# Substitutions at the interface between a minibinder and FolD

The target was the bacterial bifunctional protein FolD: MTAKIIDGKAIAAALRAEIKRDAQALLARGVQPGLAVILVGDDPASRIYVRNKSRAGADTGVRSTLHEFAADAAESAVLERIANLNADPGVHGILVQLPLPARIRTERVIAAIAPAKDVDGFHPLNLGALVAGHAGFVPCTPAGVMHLLAREGVPLAGRNAVVIGRSNIVGKPMALLLLRENATVTVCHSKTADLPDVTRRADVLIAAVGRARMVTANMVKPGACVVDVGINRLPDGSLAGDVDFAAVREVAASITPVPGGVGPMTVALLIANTVRAAARAAGMKLETP

The starting design was a minibinder of 63 residues: MELTPEQVLKIFKKHKKELDIDGNPIGLYIKDGKLVVEAYEDVDEEEIYALVYALAKKKYKEE

Folding the sequences together gives this model.
Amino acid sequence: MTAKIIDGKAIAAALRAEIKRDAQALLARGVQPGLAVILVGDDPASRIYVRNKSRAGADTGVRSTLHEFAADAAESAVLERIANLNADPGVHGILVQLPLPARIRTERVIAAIAPAKDVDGFHPLNLGALVAGHAGFVPCTPAGVMHLLAREGVPLAGRNAVVIGRSNIVGKPMALLLLRENATVTVCHSKTADLPDVTRRADVLIAAVGRARMVTANMVKPGACVVDVGINRLPDGSLAGDVDFAAVREVAASITPVPGGVGPMTVALLIANTVRAAARAAGMKLETP
Amino acid sequence: MELTPEQVLKIFKKHKKELDIDGNPIGLYIKDGKLVVEAYEDVDEEEIYALVYALAKKKYKEE
């Protein structure tokens, strides 16, 4: 039996519609969610993605402002702007469009963002809150994966979940989120001995390594849910995930495609976090958690 | 100047990383004689096509 395709585009659209209703409820109470976007440099590709985030925000009722800096801007100028945005009650989320010019220390800039406005979920205190089980923002990609799993009704409590990859923005947060849902979690990486033996135990397999089609059918438990976070350019110029999709779909019960799986969730979760930040600042509860 | 899909691809064989946005690659290939663009996020394909051709034109003039 061929696996069910987890349609990330459709699920993201449904989430955006839910978030729009939440934003409308805030607006009815006089609270407009505000997202400030910091862009340093004149990279036209970055501008497309910033416009996409602004458009997605506008469609849901989130007001965005763009704060542009020249490529040679001083780090202190960016930090000063962040301090002003942190203090602005009309700004609920602050996003720094990456990459920054090499002479600006990205970790210092991220650390300057107030944790309550860190809608990307990159601030160390938000990562620490995830570990401690405290309220905070989670990086958008792993949050998106959890949303996909929930929408597909994938059981997690008591199940074996395997995460391939251990980055601070995907692998580690994925492991902690799965653990929070009472999964038995194993984290794998390039030094894992006998990787296929470990991955074959997974009821839920998350691939986040950045190696095209590395996860083959013989690495997958029949009936598993397979989530492909990876994105790789093949020699022919096309995109593929970390999972050998064609072969693995013949073994798995469900699988995300690349593109059209995890990727569409990231912008939706960014907007959701911004609306959540606004609700928290206003002392309001939202229907979409 | 109007570049063909083949000319665009040839240029970006030399400049692969200039198509990486937010750390994610953009897919660029020819299918059925047409240039196909693939993005990780759900973005407006028309904007990506415009970017690809603008970057290709810039690199073509520099070569």

The site had two main faces. On one, a target helix presented nonpolar surface at P44, A45, I48 and Y49, followed by the polar N52 and the basic R51, K53 and R55. On the other, target I231 to L239 offered nonpolar side chains, the charge of R233 and a strand edge at G237. The binder initially met these faces through two loops, two strands and its second helix.

All structures and outcomes described here came from computational prediction rather than measurement, and real binding may differ. Each mutant was made from, and compared with, the working design, meaning the best design up to that point.

## 1. D44P

D44P was predicted to be advantageous and was carried forward. The aspartate, in the loop before the binder's second helix, had no stable contact, whereas proline rested against target R55. Nearby, binder E41 gained contact with target V267. Proline restricts backbone rotation, so it may also have steadied the loop.

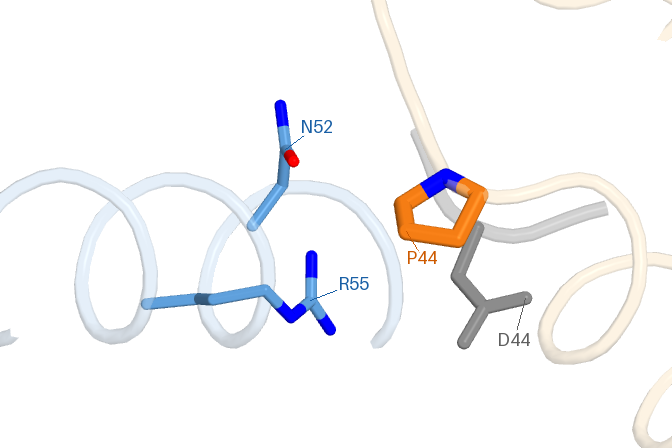
D44P near target N52 and R55, with the old side chain in gray, the new one in orange and target residues in blue. Only one of the repeated predictions is pictured each time, with dashes for its possible hydrogen bonds; the text counts only contacts that most of the models share.

## 2. N24T

This mutant scored below the working design and was discarded. The loop asparagine had lain against target Y49, while threonine met target I231 instead. Binder E41, V43 and L55 each lost a contact, suggesting that the disturbance spread beyond this loop.

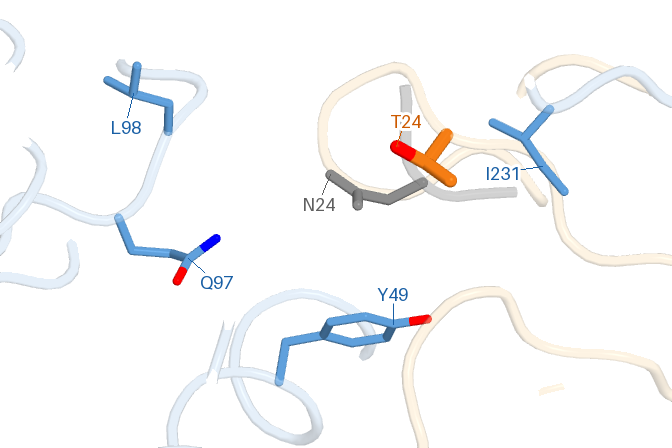
N24T with target Y49, Q97, L98 and I231.

## 3. I21S

I21S scored above the working design and replaced it. Serine preserved the loop's contacts with target A45 and S46, reached Y49, and formed hydrogen bonds to S46, Q97 and the backbone of L98. A small hydroxyl probably suited these polar neighbours better than isoleucine's hydrocarbon.

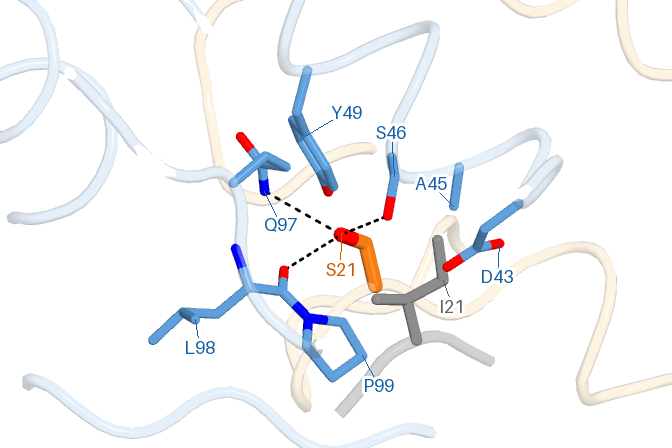
I21S among target A45, S46, Y49, Q97 and L98.

## 4. K17Y

Predicted to be damaging, K17Y was not retained. Lysine in the binder's first helix had only grazed target D43. Tyrosine lay against target P44, but binder P25 lost contact with target R233. That loss, or removal of a positive charge near D43, may have outweighed the gain.

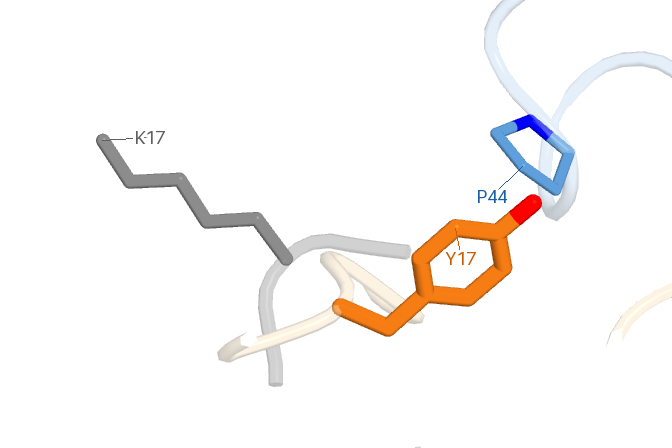
K17Y beside target P44.

## 5. G27M + L28H

G27M + L28H scored far below the working design and was dropped. In the binder's first strand, G27 had sat close to target G237 and L239, while L28 shared a backbone hydrogen bond with G237. The mutant could not be placed reliably on the target. Crowding at the strand pairing was plausible, but neither substitution could be singled out.

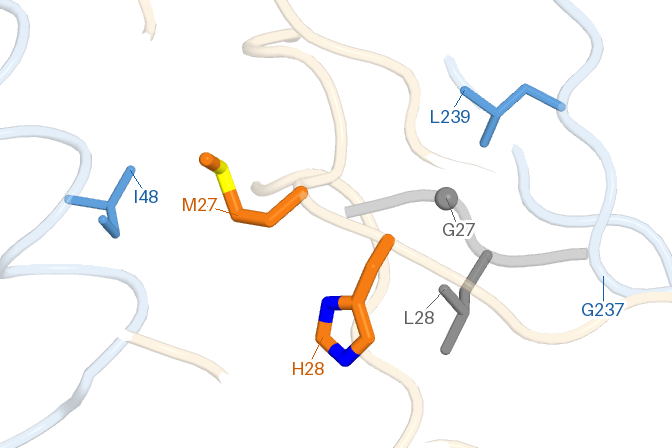
G27M + L28H with target I48, G237 and L239.

## 6. P44Q

Binder P44Q was predicted to be damaging, so proline stayed. Glutamine made only faint contact with target R55, and binder E41 lost its salt bridge to target K53. Like the original aspartate, glutamine may have left this loop too flexible.

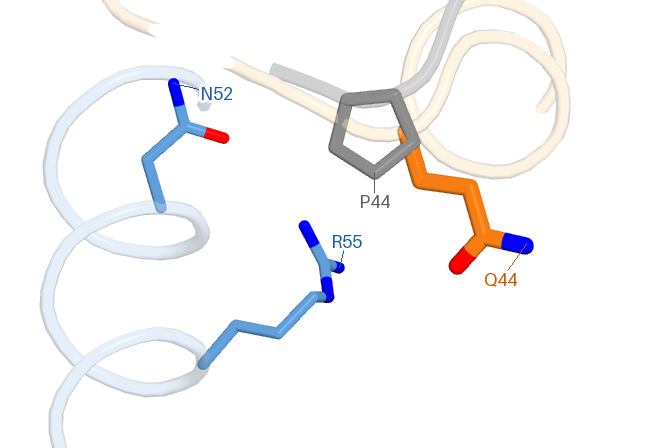
Binder P44Q near target N52 and R55.

## 7. D22N

D22N was predicted to be tolerated, scoring about level with the working design, and was not adopted. Asparagine kept the loop aspartate's contact with target L98 and added P99. The negative charge therefore appeared to contribute little.

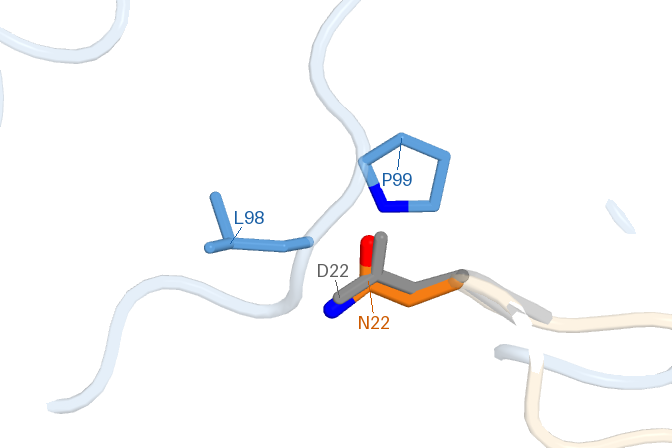
D22N beside target L98 and P99.

## 8. D22G + L28V

Together, D22G + L28V scored above the working design, and both were kept. Glycine gave up target L98 and only brushed P99, while valine maintained the strand's backbone bond to target G237. Elsewhere, binder E47 gained a salt bridge to target R51. The local contacts did not explain the improvement, and neither substitution could be credited alone.

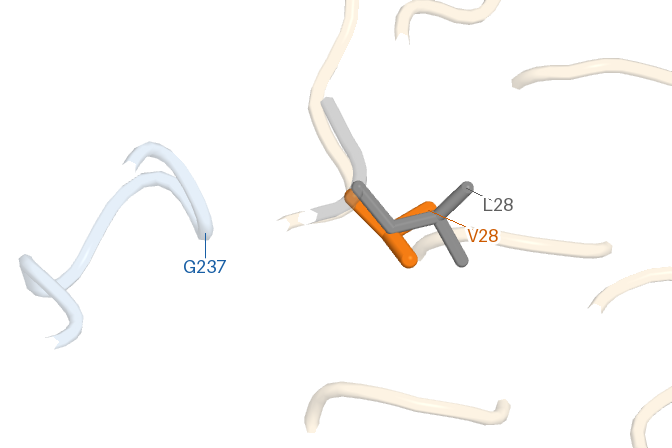
L28V beside target G237.

## 9. V43Y

V43Y scored below the working design and was set aside. Tyrosine added target I48 to the loop valine's contacts with Y49 and N52. However, binder N24 stopped packing against target Y49, and binder E47 lost its salt bridge to R51. The larger ring may have displaced its neighbours.

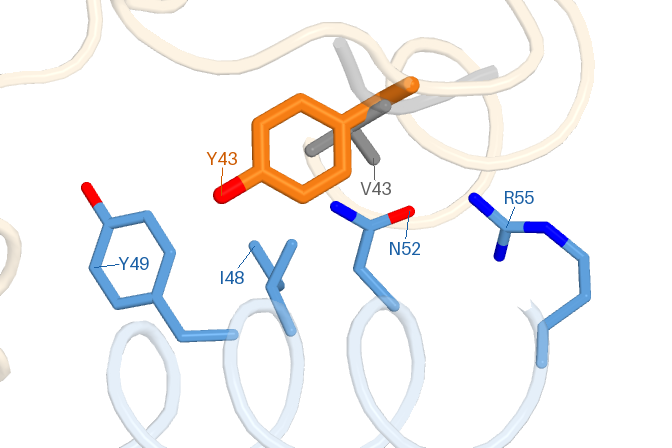
V43Y with target I48, Y49, N52 and R55.

## 10. G27F

G27F was predicted to be severely damaging, and glycine remained. Where glycine had scarcely met the target, phenylalanine pressed against I231, R233, S238 and L239. Meanwhile, binder S21 lost contact with target A45 and Y49, and binder P25 with R233. Bulk on this strand probably shifted the adjoining loop, consistent with the poor result of the mutant containing G27M.

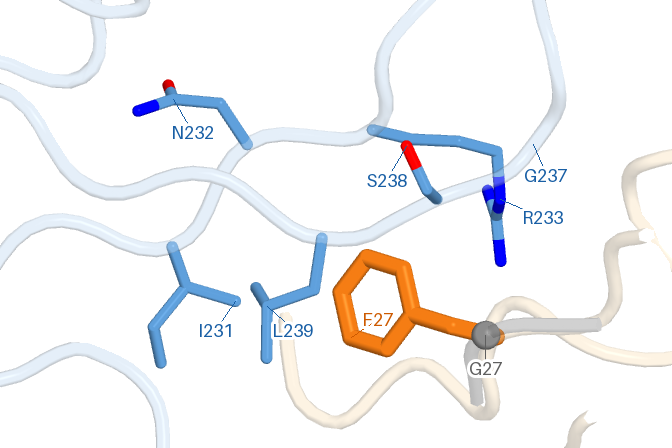
G27F among target I231, R233, S238 and L239.

## 11. V28L + E41I

The pair V28L + E41I scored below the working design and was rejected. Restoring leucine left the backbone bond to target G237 intact. Isoleucine at loop position 41 still met target V267, but lacked glutamate's contact with Y49, hydrogen bond to N52 and salt bridge to K53. These losses offered a likely explanation, although the reversion may have contributed.

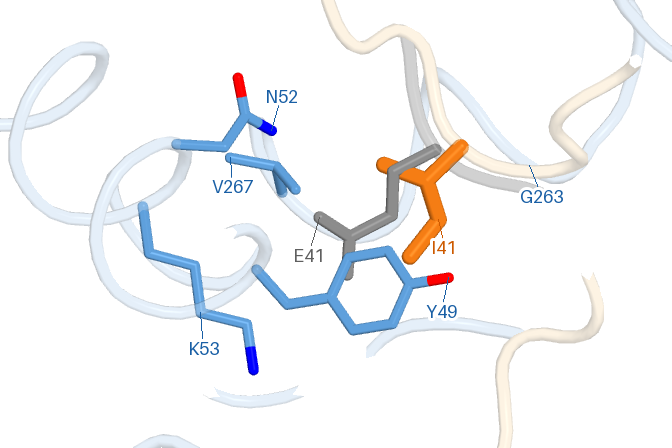
E41I with target Y49, N52, K53 and V267.

## 12. K13L

K13L was predicted to be advantageous and entered the working design. Lysine in the first helix had no persistent contact, and leucine only skimmed target P235, D236 and G237. Binder F12 and K16 now met target R233, and binder L19 formed a backbone hydrogen bond with target A45, although S21 lost several interactions. The benefit seemed indirect, perhaps because an uncharged side chain let the helix settle against the target.

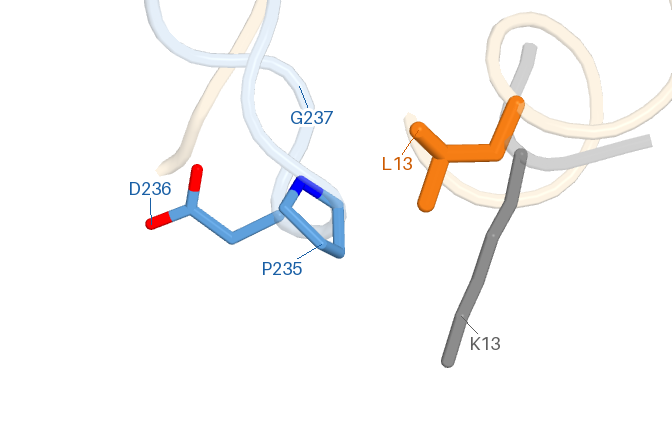
K13L near target P235, D236 and G237.

## 13. A39M

A39M scored far below the working design, which kept its alanine. That small loop residue had rested on target Y49, and methionine extended to A45 and I48 as well. Binder L19, S21 and N24 lost backbone hydrogen bonds to target A45, D43 and Y49, respectively. The longer side chain may have wedged the surfaces apart.

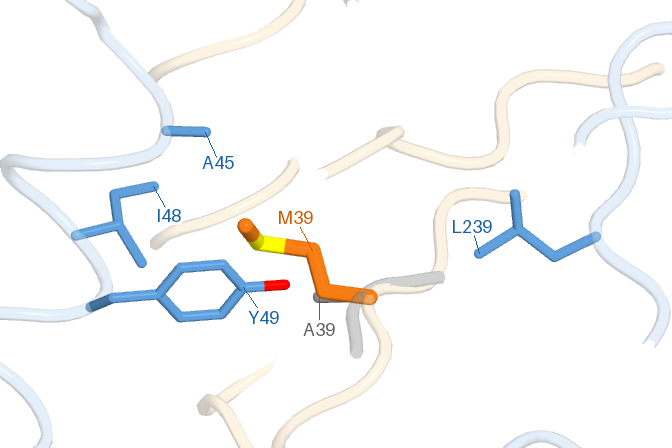
A39M with target A45, I48, Y49 and L239.

## 14. L9A + E41F

L9A + E41F was predicted to be strongly damaging and went no further. Alanine removed the first helix's marginal contact with target D236 at position 9. Phenylalanine kept target Y49 and V267, but could not reproduce glutamate's bonds to N52 and K53. This again suggested a need for polar chemistry at position 41, though neither replacement was tested alone.

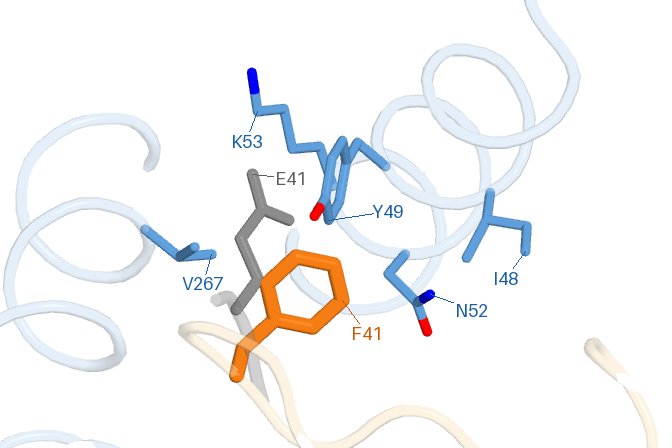
E41F among target Y49, N52, K53 and V267.

## 15. E18Y + G22Q

With E18Y + G22Q, the binder scored below the working design, and neither substitution was kept. Tyrosine in the first helix, like glutamate, hardly reached target P44, while glutamine made fuller contact than glycine with target P99. Binder L19 and S21 lost hydrogen bonds to target A45 and D43. Glycine may have allowed a favorable loop shape, but the two effects were not separated.

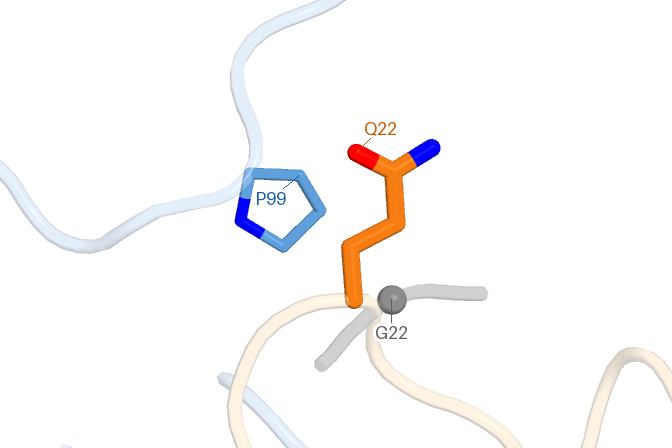
G22Q beside target P99.

## 16. L13Y + A39I

L13Y + A39I was predicted to be highly damaging and was discarded. Tyrosine stayed at the fringe of target P235 and D236, and isoleucine, like alanine, met target Y49. Binder K16 lost target R233, while L19 and S21 lost backbone hydrogen bonds. The resemblance to A39M suggested crowding at position 39, without excluding a cost from L13Y.

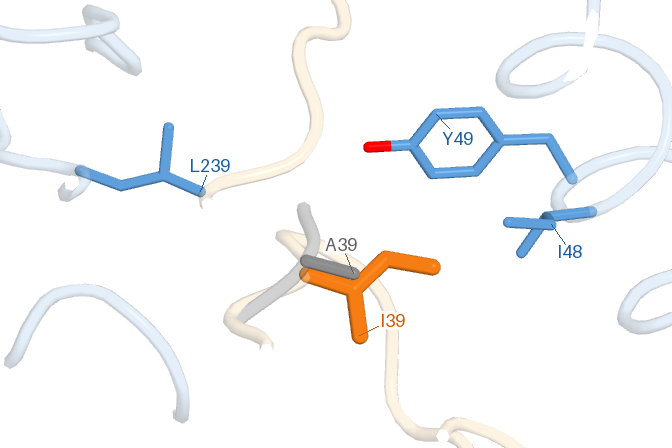
A39I with target I48, Y49 and L239.

## The final design and the preferences of the site

The best design was mutant 12, carrying K13L + I21S + D22G + L28V + D44P. It scored far above the starting design, and its interface was predicted with confidence.

Its sequence was: MELTPEQVLKIFLKHKKELDSGGNPIGVYIKDGKLVVEAYEDVPEEEIYALVYALAKKKYKEE

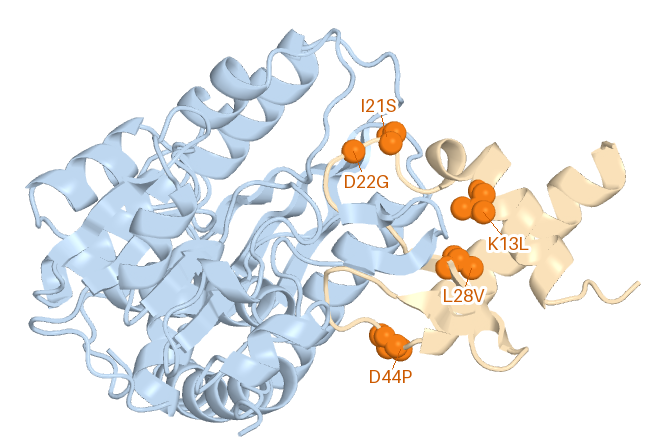
The final complex, with the target in pale blue, the binder in pale orange and side chains that differ from the start as orange spheres.

The predictions favored a binder that held both faces of the site. Along the target's strand face, binder V28 and I26 made backbone hydrogen bonds to G237 and R233, the nonpolar P25 covered I231 and L239, and the acidic D20 paired with R233. Along the target's helix, compact nonpolar side chains at binder A39 and V43 met Y49. Acidic residues complemented the basic patch, with binder E41 engaging target N52 and K53, and binder E47 engaging R51 and R55.

Around these contacts, the predictions favored proline at binder position 44, a small hydrogen-bonding residue at 21 and leucine at 13, while glycine at 22 and valine at 28 were supported only as a pair. They disfavored added bulk at 27, 39 and 43 and, less certainly, hydrophobic replacements for E41. Larger side chains often touched more of the target yet scored lower, with interactions lost elsewhere in the modelled interface.